Biochemist: An asparagine sits in a loop just past a helix on our target, the sulfur carrier protein ThiS from Verrucomicrobiae. The binder is an antibody Fv.

Target: MTITLNGKNNSTYKGPILVDEFLSILNLTEVPVLVELNGAAIKKSEFSSTNINDGAIIEIIQISAGG

Starting design: VH: QVQLQQSGTELVMPGASVKMSCKASGYTKTRQLSHWVKQRPGQGLEWIGSILMRGLPTSHNEKFKGKATLTVDESSSTAYMQLSSLTSEDSAVYFCSRRFIHRPNKEYWGQGTSVTVSS VL: DIVLTQSPAILSVSPGERVSFSCRASQNPELTFHWYQQRTNESPRLIIKYAKTLVSGIPSRFSGSGSGTDFTLSINSVESEDIADYYCQQRRFYIYTFGGGTKLELK

Folding the sequences together gives this model.
């Protein structure tokens, strides 16, 4: 599975992977983030039920706490 | 609360394969990510790869591609690693670790499996 | 891959002294930088997460600092139970790497 993360290709997982699983692999589960998948904002309540499929474009933006 | 029990010491011949296990004690339905780490005697830690406990390998160290194969048995909460074509460079302690998808600060480690490849 | 370079290889200190462990990254690991402790014949354990956050149950004499590519683990008053190997780790881009380790010895 090949995906685009923040404008860069990231391969090669066998998919699909759930959004919360992907954040955990990246060690971002405790980090406040905004997630867009294929142009659509994904609510945190949907992270555990939203699949990342082959060819997906995902944007992950860390929300700074001001510091 | 969660304890990881790894399989016992392996003494094996060069060229053989070995499959080791890492089982979580107790019952858990919480989704988990499992990792494997190599440590040669007197050496540092080297990450091998990761697998979601639902059976999906996620990432691996390219150094171990073709050497290490990660699998799981989700119903028994057991992760497996098979090492193939063993050489003396594979003699090491192999650790498994595990963490919950939603609680990444809850990280658990097994006691290690020692593998010795005889000459 | 992000290469982590730890220095020095060995730190020898007297009980009660302050000690610092250095780790340099070849690229900024962002928020994926962590510190592990491994005592002799034990498995590694996470002591500092996200460069600066102390893990629950770890004594407050441990602290982490640094940003960018330079990171430091500190123990403000070394105790005998702190004798261990210390490793930095990063997980940026889903590839995990460890530094080579620093051994802490008491004189």
């Amino acid at each position: 599975m090949t995906i685009t993360l923040n404008g860069k290709n990231n391969s090669t997982y066998k998919g699909p992977i759930l959004v919360d699983e992907f954040l955990s692999i990246l060690n971002l589960t405790e980090v406040p983030v905004l997630v867009e998948l294929n142009g659509a904002a994904i609510k945190k309540s949907e992270f555990s039920s939203t699949n990342i499929n082959d060819g997906a474009i995902i944007e992950i933006i860390q929300i700074s706490a001001g510091g | 609360q969660v304890q990881l029990q790894q399989s016992g010491t392996e003494l094996v011949m060069p060229g053989a394969s070995v499959k080791m296990s890492c089982k979580a004690s107790g019952y858990t339905k919480t989704r988990q990510l499992s990792h494997w780490v190599k440590q040669r005697p007197g050496q540092g830690l080297e990450w091998i790869g990761s697998i979601l406990m639902r059976g999906l390998p996620t990432s691996h160290n390219e150094k171990f591609k073709g050497k290490a194969t990660l699998t799981v048995d989700e119903s028994s909460s057991t992760a497996y690693m098979q090492l193939s074509s063993l050489t003396s460079e594979d003699s090491a302690v192999y650790f498994c670790s595990r963490r919950f998808i939603h609680r990444p600060n809850k990280e658990y480690w097994g006691q290690g499996t020692s593998v010795t490849v005889s000459s | 891959d992000i290469v982590l370079t730890q220095s020095p290889a060995i730190l020898s200190v007297s009980p009660g002294e302050r000690v610092s462990f250095s780790c340099r990254a070849s690229q900024n690991p962002e928020l994926t930088f962590h510190w592990y402790q491994q005592r002799t014949n034990e498995s590694p354990r996470l002591i500092i997460k996200y460069a600066k956050t102390l893990v629950s149950g770890i004594p407050s004499r441990f602290s982490g600092s640094g940003s960018g590519t330079d990171f430091t683990l500190s123990i403000n008053s070394v105790e005998s139970e702190d004798i261990a190997d210390y490793y930095c780790q990063q997980r940026r881009f889903y590839i995990y790497t460890f530094g080579g380790g620093t051994k802490l010895e008491l004189k």

How do they meet?

Structural biologist: Every structure and binding outcome here is computed, and none is measured. Numbering runs sequentially along each chain; binder residues are marked heavy or light, and the rest are the target's. The light chain surrounds that asparagine, Asn27, and nearby Glu30. The heavy chain covers the helix bearing Asp20, Glu21, Ser24 and Ile25. Each step is compared with the template, the best design so far.

Biochemist: Does glutamine in place of heavy Arg31, with histidine in place of light Tyr50, compromise binding?

Structural biologist: Yes, the prediction is weaker, with no reliable placement of the antibody. Glutamine cannot reproduce the arginine's salt bridges to Asp20 and Glu21, and histidine offers less ring surface to Asn27, Glu30 and Val31. Either could matter.

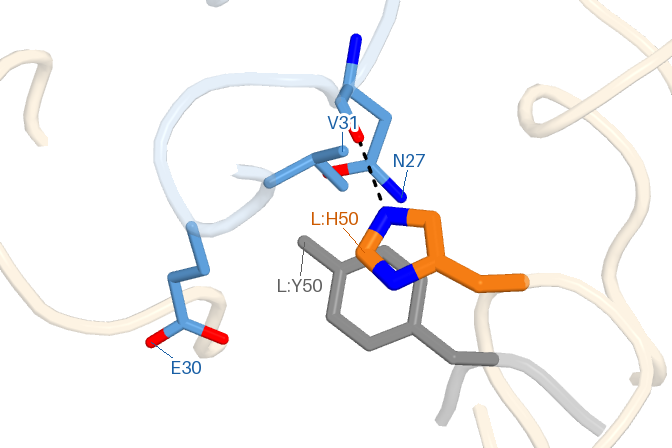
Histidine in place of light Tyr50 near Asn27, Glu30 and Val31, with the old side chain gray, the new orange and target residues blue. Dashes in these pictures mark polar contacts in a single prediction; the text follows the consensus of the predictions, so the two can differ.

Biochemist: What would you expect from phenylalanine in place of light Tyr94?

Structural biologist: Roughly unchanged predicted binding. This CDR-L3 ring gives up Asn10, Tyr13 and a hydrogen bond to the Ser11 backbone for hydrophobic Phe22, Ile25 and Leu26, apparently an even trade.

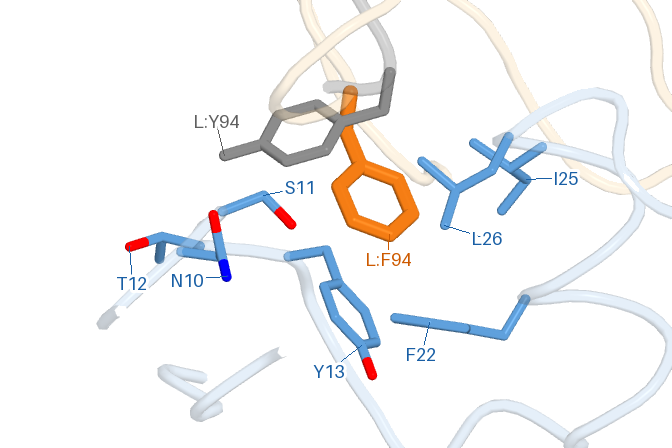
Phenylalanine in place of light Tyr94, with Ser11, Tyr13, Phe22, Ile25 and Leu26.

Biochemist: Is binding tighter or looser with that phenylalanine plus isoleucine in place of heavy Leu56?

Structural biologist: Neither, in the model. The ring finds the same hydrophobic patch, plus Tyr13. In CDR-H2, leucine rests against Lys14, whereas isoleucine only grazes Gly15 and Ile17. The template stays.

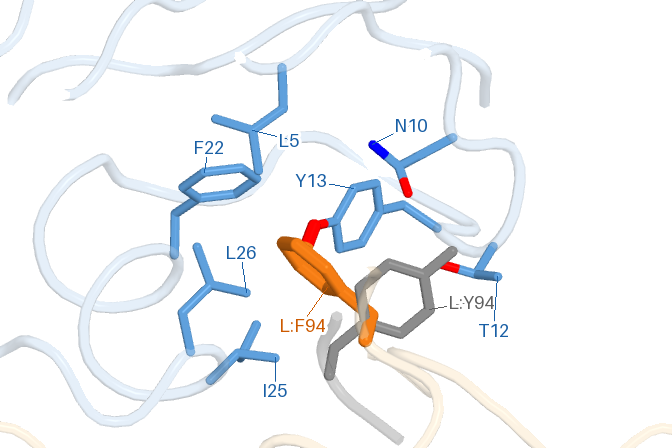
Phenylalanine in place of light Tyr94, with Tyr13, Phe22, Ile25 and Leu26.

Biochemist: Do valine in place of heavy Ile101 and asparagine in place of light Tyr94 compromise binding?

Structural biologist: No, they are predicted to match the template. The shorter valine, in CDR-H3, keeps Asp20 and Glu21 but loses Ser24. Asparagine trades the tyrosine's contacts for Ile25, suggesting that the ring is dispensable at this stage.

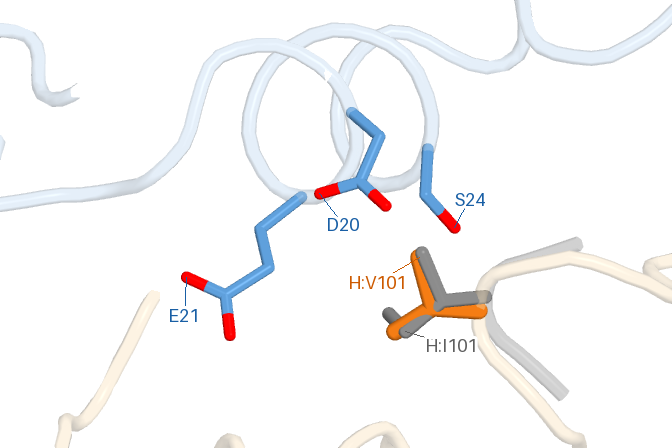
Valine in place of heavy Ile101, with Asp20, Glu21 and Ser24.

Biochemist: What should I expect from histidine in place of heavy Leu52?

Structural biologist: Probably weaker binding, and the model cannot settle on a pose. Leucine lies against Glu21, and a rigid, polar ring may fit that space poorly.

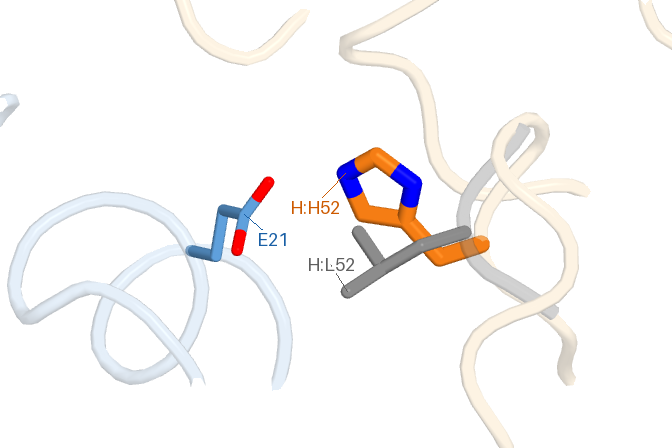
Histidine in place of heavy Leu52, beside Glu21.

Biochemist: Tighter or looser with glutamine in place of light His34?

Structural biologist: Tighter, by prediction, so this becomes the template. Both side chains hydrogen-bond to Asn27, but now heavy Arg99 does too, while heavy Thr58 reaches Ile17 and light Glu30 bonds to Gln62. The flexible amide may let its neighbours settle better.

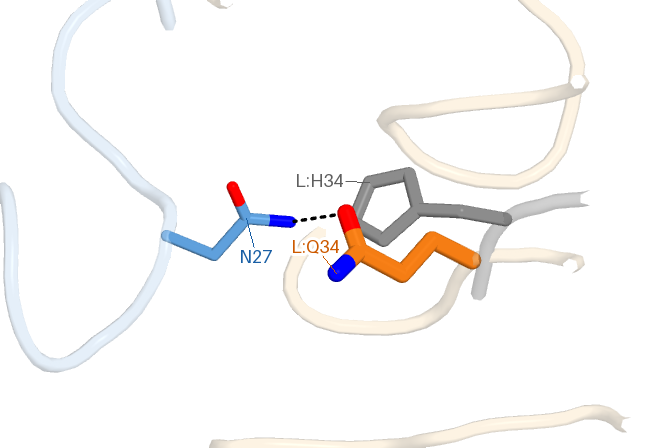
Glutamine in place of light His34, beside Asn27.

Biochemist: Does alanine in place of heavy Pro57, with valine in place of heavy Ile101, compromise binding?

Structural biologist: No, it is a predicted improvement, and both carry forward. Proline only skims Lys14, whereas alanine nestles against Tyr13 and Ile25. Valine again loses Ser24. The pose shifts, bringing heavy Leu52 onto Ile25 and heavy Thr58 off it. Removing proline may relax CDR-H2, though alanine is not tested alone.

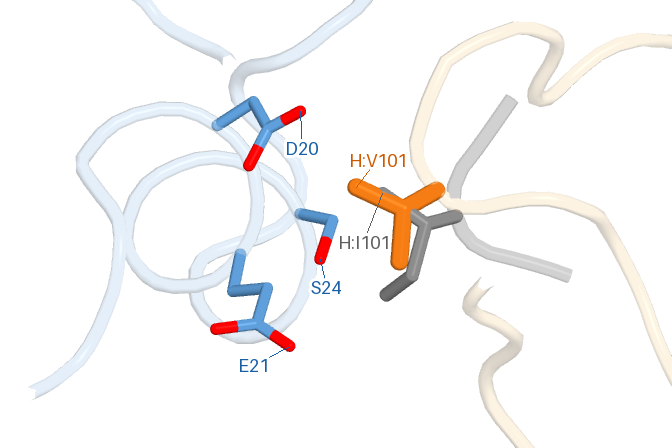
Valine in place of heavy Ile101, with Asp20, Glu21 and Ser24.

Biochemist: What would you expect from lysine in place of heavy Leu33 and proline in place of light Phe93?

Structural biologist: Stronger predicted binding, and both join the template. Leucine simply leans on Ser24 and Ile25. Lysine, in CDR-H1, hydrogen-bonds to Asn27 and to Ser24's side chain and backbone, plausibly suiting the exposed oxygens near the helix's end. Neither residue at light 93 holds a lasting contact, but proline could help by shaping its loop.

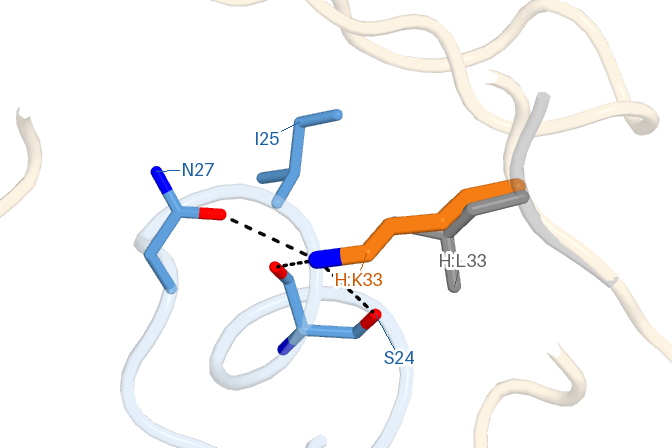
Lysine in place of heavy Leu33, with Ser24, Ile25 and Asn27.

Biochemist: Tighter or looser with asparagine in place of heavy Phe100 and leucine in place of light Thr32?

Structural biologist: Looser, the model says. Leucine improves on threonine's faint contact with Val31, but light Arg91 and Tyr94 lose hydrogen bonds to Asn27, even as light Tyr96 gains one. Heavy 100 stays off the target, so any cost there is presumably indirect.

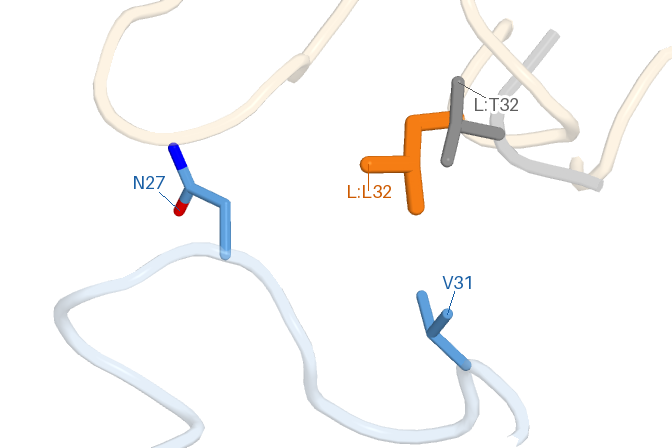
Leucine in place of light Thr32, with Asn27 and Val31.

Biochemist: Take serine in place of heavy Leu56, glycine in place of heavy Ser59, methionine in place of light Arg91 and isoleucine in place of light Tyr96. Do they compromise binding?

Structural biologist: Yes, by prediction. Serine keeps leucine's backbone bond to Lys14 but loses its packing against Lys14 and Ile17. Glycine and methionine forfeit hydrogen bonds to the Ile25 and Asn27 backbones respectively, while isoleucine still touches Asn27. The blame cannot be divided.

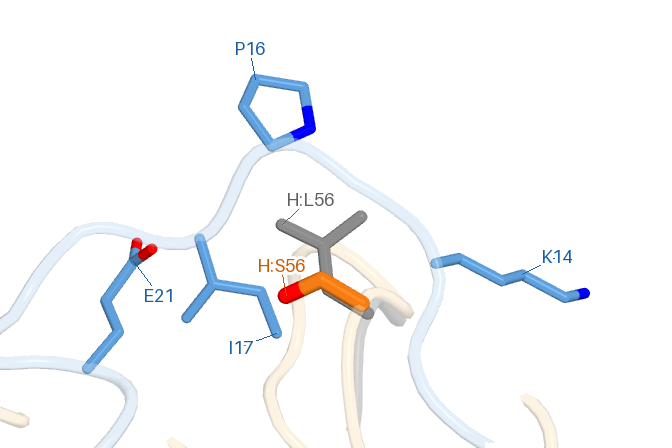
Serine in place of heavy Leu56, with Lys14, Pro16, Ile17 and Glu21.

Biochemist: What would you expect from light-chain tyrosine in place of Glu30, leucine in place of Thr32, lysine in place of Arg91 and serine in place of Arg92?

Structural biologist: Stronger binding is predicted, and all enter the template. Light Lys91 exchanges arginine's hold on Asn27 for a salt bridge with the target's Glu30, while light Leu32 covers that glutamate and Val31. Asn27 loses bonds to heavy Lys33 and light Tyr94 but gains them from light Tyr96 and the backbones of light Ser92 and Ile95. Light Tyr30 makes no persistent contact. The gain belongs to the combination.

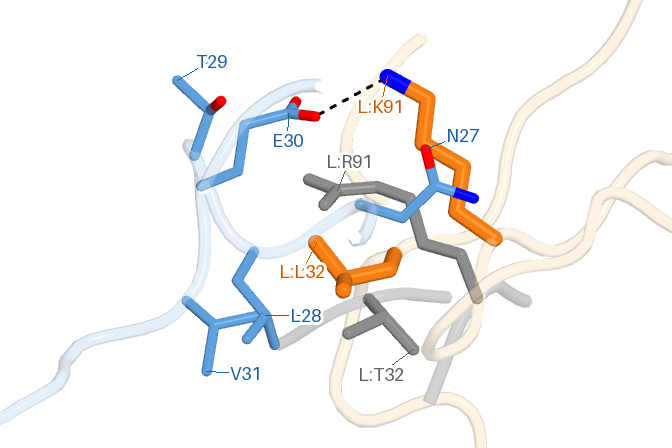
Lysine in place of light Arg91 and leucine in place of light Thr32, with target Asn27, Glu30 and Val31.

Biochemist: Tighter or looser with tyrosine in place of heavy Leu56?

Structural biologist: Much looser, in the prediction. Tyrosine keeps leucine's contacts and adds Gly15 and Pro16, but heavy Leu52 loses Ile17 and heavy Ser59 loses Ile25. The bulky ring may unseat the rest of CDR-H2.

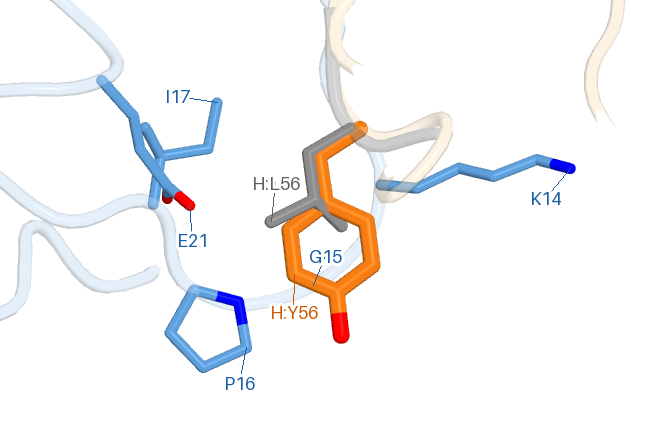
Tyrosine in place of heavy Leu56, with Lys14, Gly15, Pro16 and Ile17.

Biochemist: Consider alanine in place of heavy Ser59, leucine in place of heavy Val101, threonine in place of light Ser92 and phenylalanine in place of light Tyr94. Is binding compromised?

Structural biologist: Yes, it is computed to weaken. Each keeps its neighbours, though light 94 loses its backbone bond to Leu26, and heavy Pro104 leaves Thr29. Those modest changes don't single out a cause.

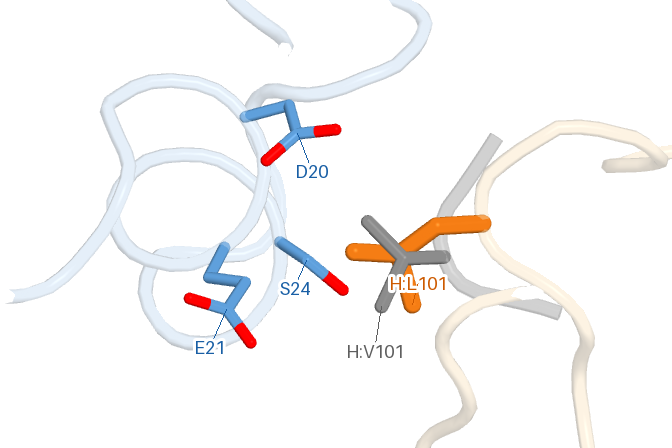
Leucine in place of heavy Val101, with Asp20, Glu21 and Ser24.

Biochemist: What would you expect from leucine in place of heavy Lys33 and proline in place of heavy Gly55?

Structural biologist: Far weaker predicted binding, with no dependable pose. Leucine cannot make lysine's hydrogen bonds to Ser24. Yet earlier templates dock with that leucine, so proline may contribute by distorting CDR-H2 near Lys14.

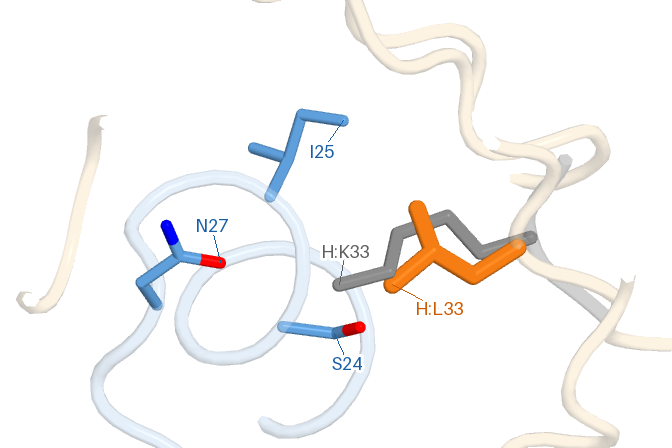
Leucine in place of heavy Lys33, laid onto the template's pose, with Ser24, Ile25 and Asn27.

Biochemist: Tighter or looser with leucine in place of light Ser92 and histidine in place of light Ile95?

Structural biologist: Neither; predicted binding is similar, and the template stays. Both positions still bond to Asn27 through their backbones, which probably explains the tolerance.

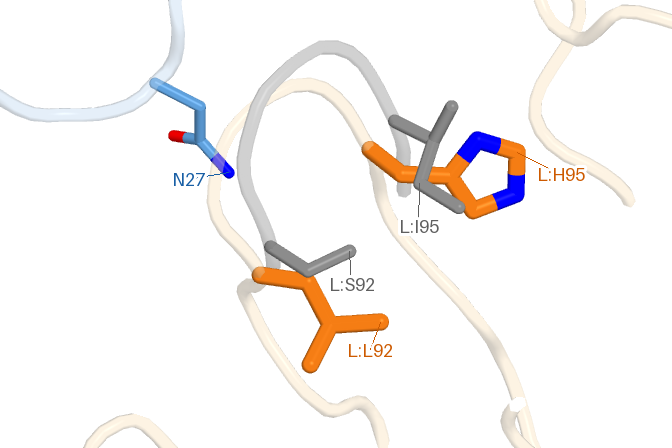
Leucine in place of light Ser92 and histidine in place of light Ile95, beside Asn27.

Biochemist: Take arginine in place of heavy Lys33, glycine in place of heavy Leu56, tyrosine in place of heavy Ala57 and isoleucine in place of light Tyr94. Do they compromise binding?

Structural biologist: Yes, severely by prediction, and the pose becomes uncertain. Arginine may not match lysine's fit at Ser24, glycine removes the side chain covering Ile17, and tyrosine could crowd alanine's space beside Tyr13 and Ile25. Light 94 also changes against Leu26, and no substitution is isolated.

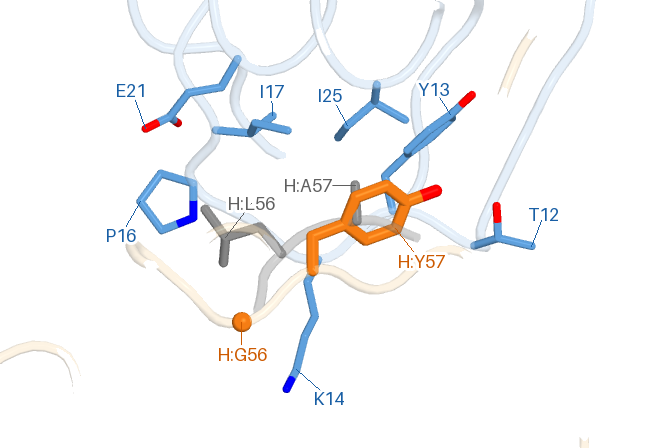
Tyrosine in place of heavy Ala57 and glycine in place of heavy Leu56, with Tyr13, Lys14, Ile17 and Ile25.

Biochemist: Which design comes out best?

Structural biologist: The template that introduces light Lys91. It also carries heavy Lys33, Ala57 and Val101, and light Tyr30, Leu32, Gln34, Ser92 and Pro93. Its predicted binding is far better than the starting design's, with moderate confidence in the interface.

Final design: VH: QVQLQQSGTELVMPGASVKMSCKASGYTKTRQKSHWVKQRPGQGLEWIGSILMRGLATSHNEKFKGKATLTVDESSSTAYMQLSSLTSEDSAVYFCSRRFVHRPNKEYWGQGTSVTVSS VL: DIVLTQSPAILSVSPGERVSFSCRASQNPYLLFQWYQQRTNESPRLIIKYAKTLVSGIPSRFSGSGSGTDFTLSINSVESEDIADYYCQQKSPYIYTFGGGTKLELK

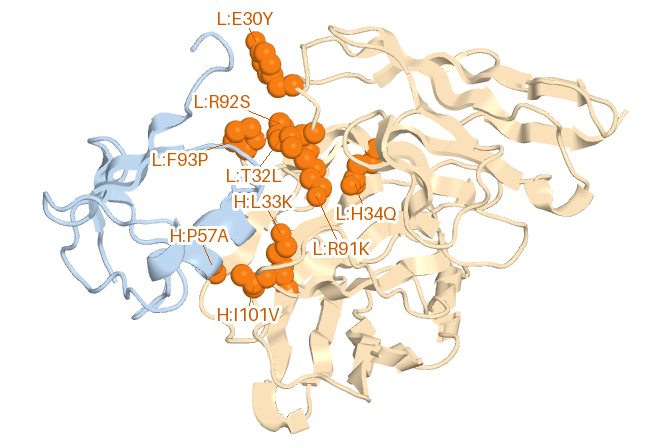
The final complex, with the target pale blue, the binder pale orange and side chains differing from the start as orange spheres.

Biochemist: So what does this target want?

Structural biologist: The predictions favor positive charges facing its acids: heavy Arg31 at Asp20, heavy Arg54 at Glu21 and light Lys91 at Glu30, where light Tyr50 and heavy Asn105 add hydrogen bonds. They favor donors for Ser24, such as heavy Lys33, and glutamine over histidine at light 34. Asn27 is held by light Tyr96 and the CDR-L3 backbone, leaving some side-chain freedom at light 92 and 95.

Compact aliphatic residues suit the rest: heavy Leu52, Leu56 and Ala57 over Tyr13, Ile17 and Ile25, heavy Val101 on the helix, and light Leu32 on Val31. The clearest things to avoid are histidine at heavy 52 and tyrosine at heavy 56, each predicted to weaken binding on its own.